A nanobody against a YecA family protein

The nanobody covered an acidic surface of its target, a YecA family protein from Pseudoteredinibacter. Helices and a connecting loop formed this site, with hydrophobic side chains lying among aspartates and glutamates. All structures and binding outcomes here were computed, and none was tested by experiment.

Target sequence: MSQLLSFDEYCDFFAPIGALNSPAELHGMLCGQLSGGARPGLAKWQQMALVFLDLVDLDDKLISAELRQAIAEMYSNTLLALEDEAMGFSLVLPDEDTEMSQRLQALSQWCHGFLTGFGSSGLSGEQSFSPESAEALRDFAAIVQIGTDEDDSEQSESDLFEVCEYVRLAAVNLFLEFSPPSGEGKKQPGIVH

Starting nanobody: EVQLVESGGGLVQPGGSLRLSCAASGVTRNIYTGGWFRQAPGKGREFVATHDRLLSLERTNYADSVKGRFTISRDNAGNSVYLQMNSLRAEDTAVYYCLFDTGIFGRRSGEYQYWGQGTQVTVSS

Predicted starting complex, target first:
Amino acid sequence: MSQLLSFDEYCDFFAPIGALNSPAELHGMLCGQLSGGARPGLAKWQQMALVFLDLVDLDDKLISAELRQAIAEMYSNTLLALEDEAMGFSLVLPDEDTEMSQRLQALSQWCHGFLTGFGSSGLSGEQSFSPESAEALRDFAAIVQIGTDEDDSEQSESDLFEVCEYVRLAAVNLFLEFSPPSGEGKKQPGIVH
Amino acid sequence: EVQLVESGGGLVQPGGSLRLSCAASGVTRNIYTGGWFRQAPGKGREFVATHDRLLSLERTNYADSVKGRFTISRDNAGNSVYLQMNSLRAEDTAVYYCLFDTGIFGRRSGEYQYWGQGTQVTVSS
């Protein structure tokens, strides 16, 4: 059973080549795409990720095979976790040992990525949203604006944990509402089903 | 058990001002939402204002009938909520109830966890 890499493991791939966007924002964008029902093929996803990371030259000499595989596995593992509610779907965010300001920034970036991916997922302008899903999207937009100047108090830690759990569950619920049933999505040979 | 105590109500002339306060006791979790509803005689409860606080993020919501005249705020600890009411009108006469909720982002239906006993505001010449 393959596992989603940690935030730090993705950073080890992205930082040496000068990626502008964080792994949190990339993972958010993937979740937004998938929740909106998009199922890009693997090569298309890898291209989208490289563009999103501002690695726009697409020069194969700069992009290692290991990085391409990490990007591909992000897609596969994330989709599997979203499709199976018993799976441990998790956000790619820094762990609790990381400074509060950096964790808040990563959460903001994740929500920004999600809104970007969801908005570009191909849902029609005629799509009806449940009140709960509309509220979740407004809440993500509010979290994008969250300040990073919080202390490391037990109260701030508890609040951050609860917000992250809210975002995680809201993403799953958006996925369930707008994602097509597995048999109605784009066919991808042996990858998503 | 969480209990809420409103204060600051009373009789005021049209155009006057009042400041309502509400303090929570028995709080064991962060309070996400503080707010105010009101109930005029013979009417149902009507939304007035809410203040949501999540870490550094703050959001205020106002009923259209009070925008620009009322201002909601909270203390730094978040256990008290205030309503500054300016330019009061006869139609603002009601019992004002404070509310608190500890549910993050899940309490948008107006079914809040904790309600105060109410404080009377009367605007009369």
């Amino acid at each position: 059973m393959s596992q989603l890499l940690s935030f730090d493991e993705y950073c080890d791939f992205f930082a040496p080549i000068g990626a502008l966007n964080s792994p949190a924002e990339l993972h958010g964008m993937l979740c937004g795409q998938l929740s909106g029902g998009a199922r890009p093929g693997l090569a298309k996803w890898q291209q989208m990720a490289l563009v999103f990371l501002d690695l726009v030259d697409l020069d194969d000499k700069l992009i290692s095979a290991e990085l391409r595989q990490a990007i591909a596995e992000m897609y596969s593992n994330t989709l599997l976790a979203l499709e199976d509610e018993a799976m441990g779907f998790s956000l790619v965010l820094p762990d609790e040992d990381t400074e509060m300001s950096q964790r808040l920034q990563a959460l903001s970036q994740w929500c920004h990525g999600f809104l970007t991916g969801f908005g570009s997922s191909g849902l029609s302008g005629e799509q009806s949203f449940s009140p709960e899903s509309a509220e979740a999207l407004r809440d993500f937009a509010a979290i994008v604006q969250i300040g990073t100047d919080e202390d490391d108090s037990e109260q701030s830690e508890s609040d951050l944990f609860e917000v992250c759990e809210y975002v995680r569950l809201a993403a799953v619920n958006l996925f369930l509402e707008f994602s097509p049933p597995s048999g109605e999505g784009k066919k991808q040979p042996g990858i998503v089903h | 058990e969480v209990q809420l105590v409103e204060s600051g109500g009373g009789l005021v002339q049209p155009g006057g001002s009042l400041r309502l306060s509400c303090a929570a006791s028995g709080v064991t979790r962060n309070i996400y939402t503080g707010g105010w509803f009101r109930q005029a005689p013979g009417k149902g409860r009507e939304f007035v204002a809410t203040h949501d606080r999540l870490l550094s993020l703050e959001r205020t919501n106002y009923a259209d009938s009070v925008k620009g005249r009322f201002t909601i705020s909270r203390d730094n600890a978040g256990n008290s909520v205030y309503l500054q009411m300016n330019s009061l009108r006869a139609e603002d006469t009601a019992v004002y109830y404070c509310l608190f909720d500890t549910g993050i982002f899940g309490r948008r239906s107006g079914e809040y966890q904790y309600w105060g006993q109410g404080t009377q505001v009367t605007v009369s010449s």

Residues are numbered sequentially along each chain, without an antibody numbering scheme. At the start, the binder's CDR2 lay across the target's I143, I146 and V163, CDR1 met D159 and E162, and CDR3 reached E135, D139 and Y166. Each round mutated the running best, and mutation names always refer to the binder.

Round 1. The grip of the L54->I, R59->K variant on the target was predicted to tighten greatly. In CDR2, I54 kept the leucine's contact with the target's V163 and also lay against D159. K59 retained the arginine's salt bridge to D139 and added one to E135. Elsewhere, the binder's L55 gained contact with L160, while some contacts disappeared, including R29's salt bridge to E162. Either mutation could have produced the gain, and both were carried forward.

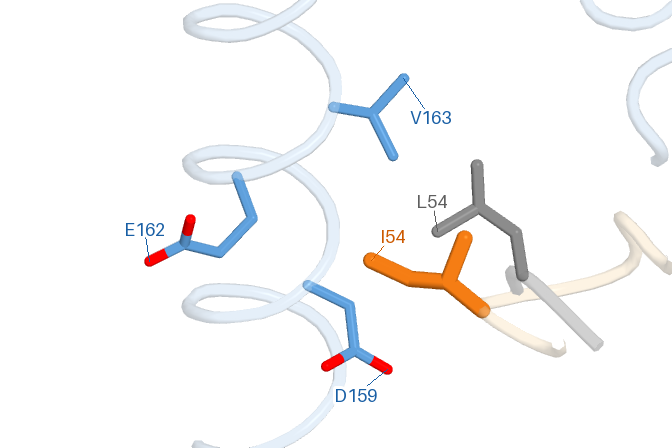
L54->I near the target's D159, E162 and V163, with the old side chain gray, the new one orange and target residues blue. Only one of the repeated predictions is pictured each time, with dashes for its possible hydrogen bonds; some don't hold up in repeat predictions, and the text doesn't count them.

Round 2. Predicted affinity for the S109->T variant went up. Neither serine nor threonine at this CDR3 position touched the target consistently, and the binder's N30 stopped resting against Q155, so the contacts did not explain the improvement. T109 joined the running best.

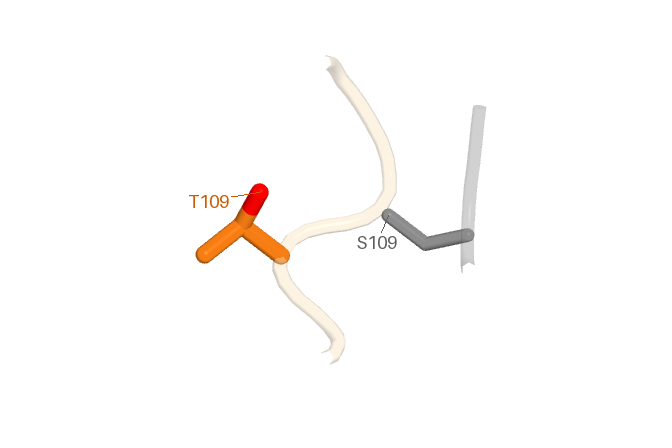
S109->T, with no target residue close enough to be drawn.

Round 3. Adding L55->V to the binder was expected to make binding much weaker. The CDR2 leucine had nestled among the target's I146, E150, S156, D159 and L160, and with valine no reliable binding pose emerged. Valine is also hydrophobic, but it is shorter and branches next to the backbone, so it probably could not fill the same space. L55 stayed.

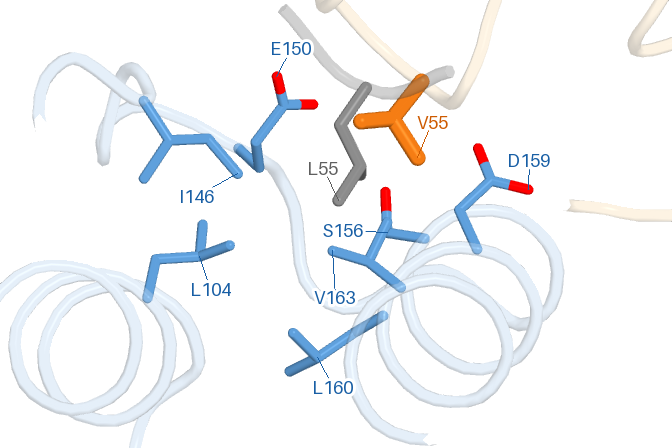
L55->V, placed in the earlier pose among the target's I146, E150, S156, D159 and L160.

Round 4. With R108->S, the binder likely ranked alongside the running best. By this stage the CDR3 arginine only grazed the target's E132, and serine made no lasting contact. A positive charge so loosely engaged apparently contributed little, even on an acidic surface. The mutation was not adopted in this round.

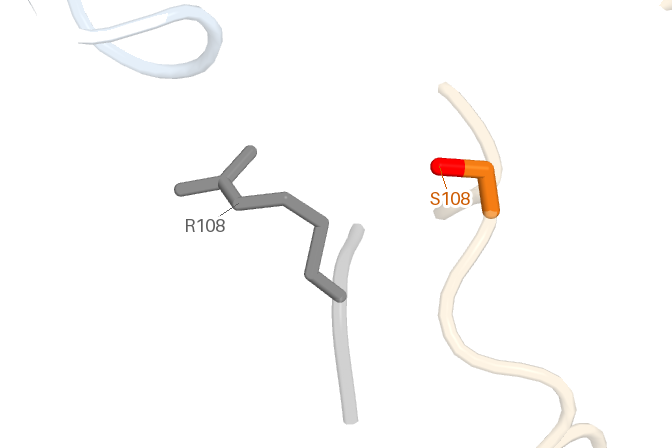
R108->S, with no target residue within drawing range.

Round 5. The modelled grip of the I54->F, F105->L variant loosened sharply, and its position on the target became uncertain. I54 had rested on the target's D159 and V163, and F105 in CDR3 on D139 and Y166. A ring at 54 may have been too bulky, or leucine at 105 may have lacked the flat face that suited a neighbouring tyrosine. Both mutations were discarded.

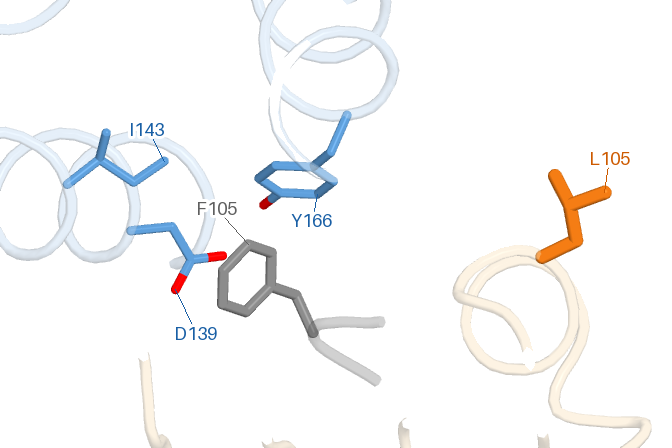
F105->L, placed in the earlier pose beside the target's D139, I143 and Y166.

Round 6. Predicted affinity for the L57->V, I104->Y, R108->G variant fell steeply, with no dependable pose. L57 in CDR2 had covered the target's I143, I146 and V163, while I104 in CDR3 had touched E162, V163 and Y166. Shortening the first or enlarging the second could have spoiled this packing, and glycine might have made CDR3 more flexible. Their effects could not be separated, and none was kept.

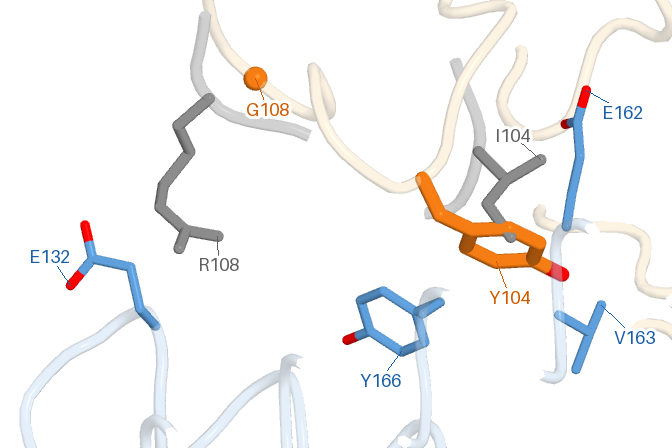
I104->Y and R108->G with the target's E132, E162, V163 and Y166.

Round 7. Adding Y32->F and R107->K was expected to weaken binding greatly. Y32 in CDR1 had hydrogen-bonded to the target's D159 and lain against D159 and E162, whereas R107 in CDR3 had only brushed E162 and Y166. The binder shifted, neither new residue held a contact, and K59 lost its packing against E135. Removing the tyrosine hydroxyl was a plausible cause, although it was never tested alone. The running best stood.

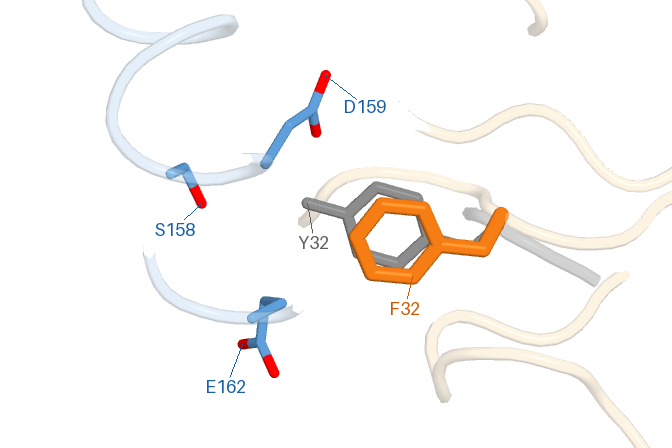
Y32->F beside the target's S158, D159 and E162.

Round 8. With L57->R, the binder likely ranked far below the running best. No convincing complex was found once arginine replaced the leucine covering the target's I143, I146 and V163. Although the wider surface was acidic, this patch was hydrophobic and probably a poor place to bury a long, charged side chain. L57 was retained.

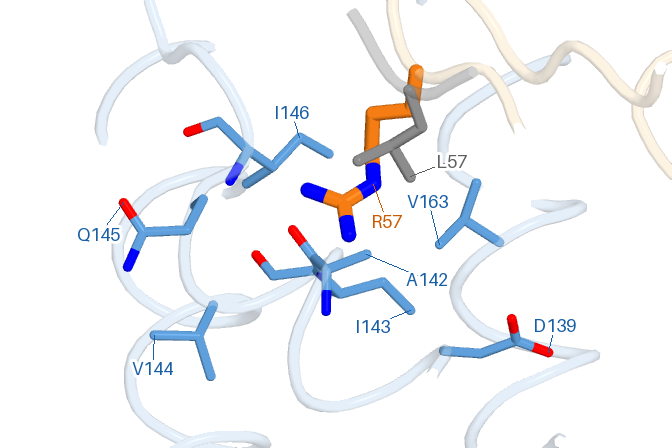
L57->R, placed in the earlier pose near the target's D139, I143, I146 and V163.

Round 9. The predicted grip of the L55->T, K59->H variant loosened greatly, leaving no trustworthy pose. Threonine resembles the valine of round 3 in shape and adds polarity, so it was unlikely to replace leucine against the target's I146 and L160. Histidine, shorter than lysine and usually neutral, may also have forfeited the salt bridges to E135 and D139. Neither was carried forward.

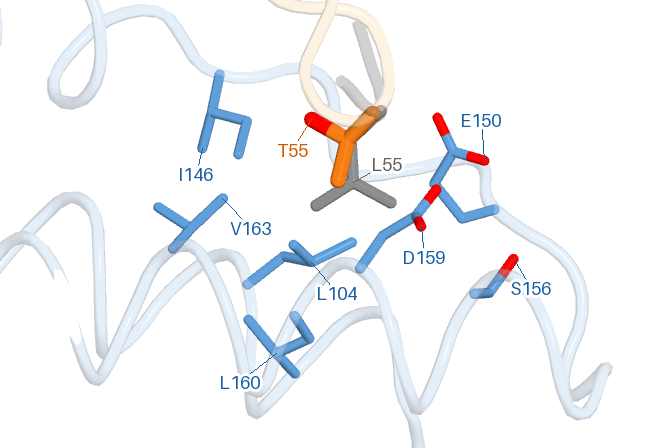
L55->T, placed in the earlier pose among the target's I146, E150, S156, D159 and L160.

Round 10. Predicted affinity for the N30->S, K59->R variant went down. In CDR1, N30 had hydrogen-bonded to the target's D159, and serine bonded to Q155 instead. R59 preserved the salt bridges to E135 and D139 but lacked the lysine's packing against them. Either difference might have accounted for the decline, and the pair was dropped.

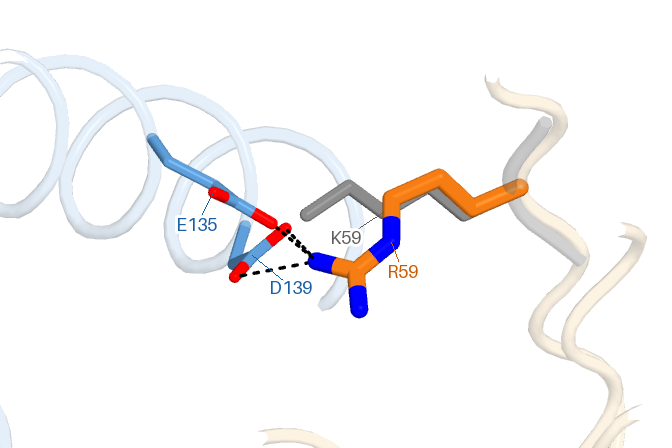
K59->R facing the target's E135 and D139.

Round 11. Adding Y32->W and L57->I was expected to make binding far weaker, and the binder found no well-defined placement. Tryptophan is larger than tyrosine and lacks the hydroxyl that had engaged the target's D159. Isoleucine matches leucine in size, but its branching may have fitted I143, I146 and V163 less well. Neither could be singled out, and both were rejected.

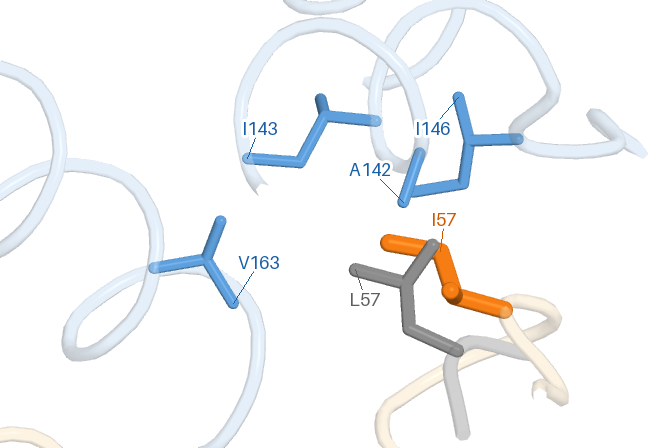
L57->I near the target's A142, I143, I146 and V163.

Round 12. With S56->V, the binder likely ranked far beneath the running best. The CDR2 serine had hydrogen-bonded to the backbone of the target's loop residue G147, and the valine variant yielded no credible pose. Valine cannot form that side-chain bond, and its extra bulk may have crowded the loop. S56 stayed.

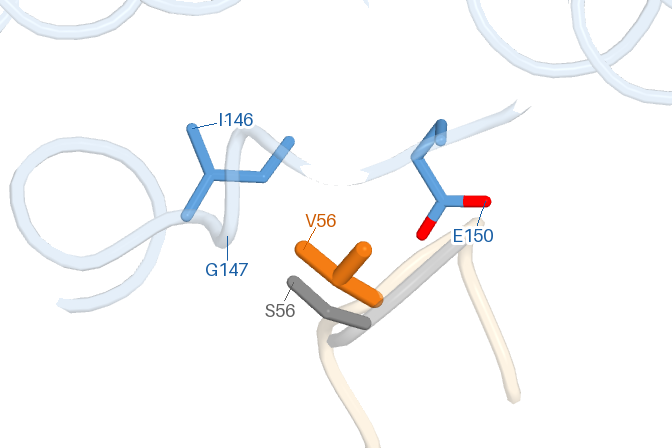
S56->V, placed in the earlier pose beside the target's I146, G147 and E150.

Round 13. The computed grip of the N30->R, I104->P, R108->S variant tightened. R30 replaced the hydrogen bond to the target's D159 with a salt bridge and leaned on Q155. P104 kept only Y166 from the isoleucine's contacts, though proline may have stiffened CDR3. S108 now hydrogen-bonded to E135 through both backbone and side chain. Nearby, the binder's R107 gained contact with E135 as K59 released it, and F105 returned to I143 while S56 regained a backbone hydrogen bond to E150. R108->S alone had made little difference in round 4, so the gain presumably needed at least one of its companions. All three were carried forward.

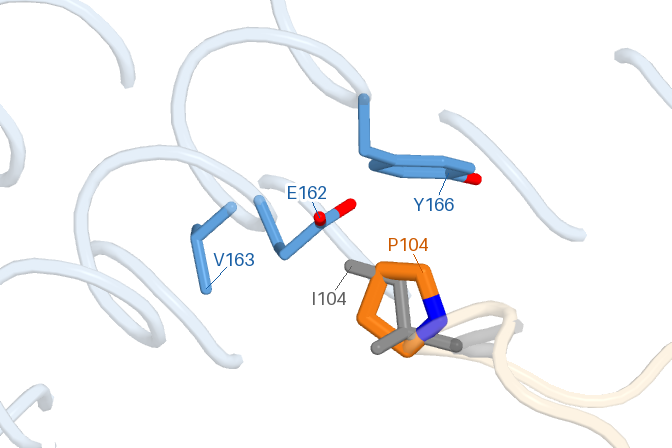
I104->P beside the target's E162, V163 and Y166.

Round 14. Predicted affinity for the R29->M, L55->N, S108->T variant dropped sharply, and no pose could be trusted. R29 in CDR1 had scarcely reached the target's E162, while S108 had bonded to E135. Polar asparagine was a poor substitute for leucine against I146 and L160, consistent with the earlier losses at 55, but the other mutations may have contributed. None was kept.

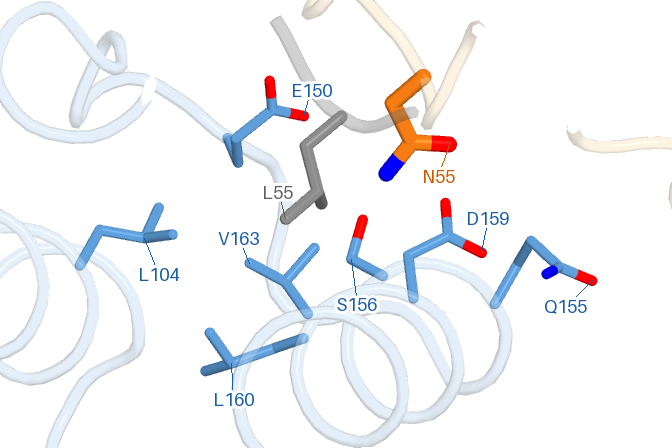
L55->N, placed in the earlier pose among the target's E150, S156, D159 and L160.

Round 15. Adding I54->M was expected to weaken binding severely, and the variant had no reliable placement. Isoleucine had sat against the target's D159 and V163. Since leucine had also supported a pose, whereas the phenylalanine-containing variant had not, this spot probably preferred a compact, branched side chain to the longer, flexible methionine. I54 remained.

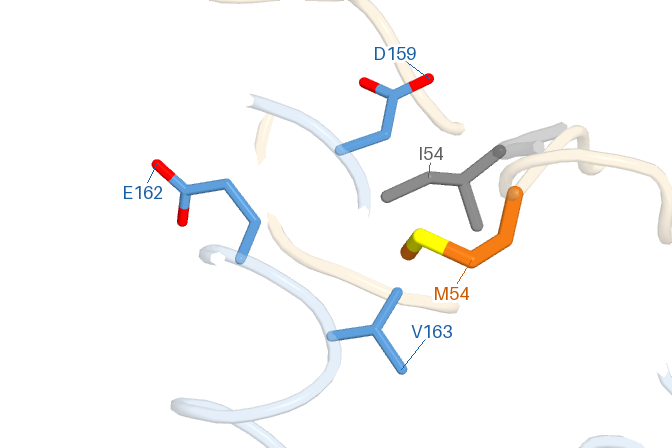
I54->M near the target's D159, E162 and V163.

The best design overall came from round 13 and carried N30->R, L54->I, R59->K, I104->P, R108->S and S109->T. It was predicted to bind far better than the starting nanobody, with a confidently modelled interface.

Final nanobody: EVQLVESGGGLVQPGGSLRLSCAASGVTRRIYTGGWFRQAPGKGREFVATHDRILSLEKTNYADSVKGRFTISRDNAGNSVYLQMNSLRAEDTAVYYCLFDTGPFGRSTGEYQYWGQGTQVTVSS

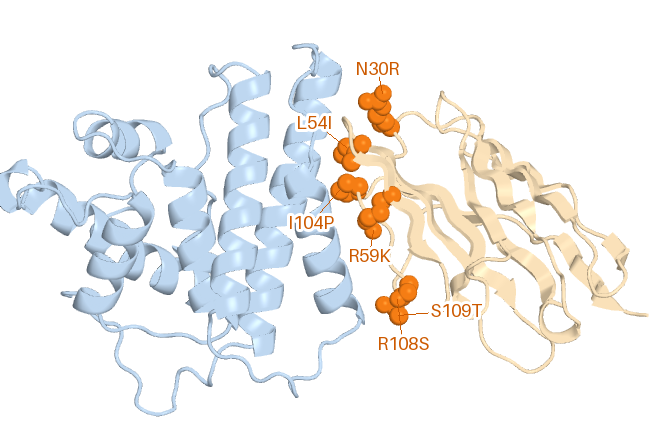
The final complex, with the target pale blue, the binder pale orange and side chains that differ from the start as orange spheres.

For this target, the predictions favored a closely fitted CDR2: isoleucine at 54 against the target's V163, leucine at 55 against I146 and L160, serine at 56 bonded to G147, and leucine at 57 over I143 and I146. Around that core, the preferred design paired the binder's R30 and Y32 with the target's D159, K59 with D139, R107 with E135 and D139, and S108 with E135. Its P104 and F105 packed against Y166. These surrounding choices were less certain because most were only tested in combination, and T109 helped without an evident contact.

The predictions argued most directly against lengthening the binder's residue 54, shortening 55, replacing the hydroxyl at 56 with hydrophobic bulk, or putting a positive charge at 57. They favored reserving charged and hydrogen-bonding side chains for the target's acidic residues and exposed backbone, and matching its hydrophobic patch in shape as well as chemistry.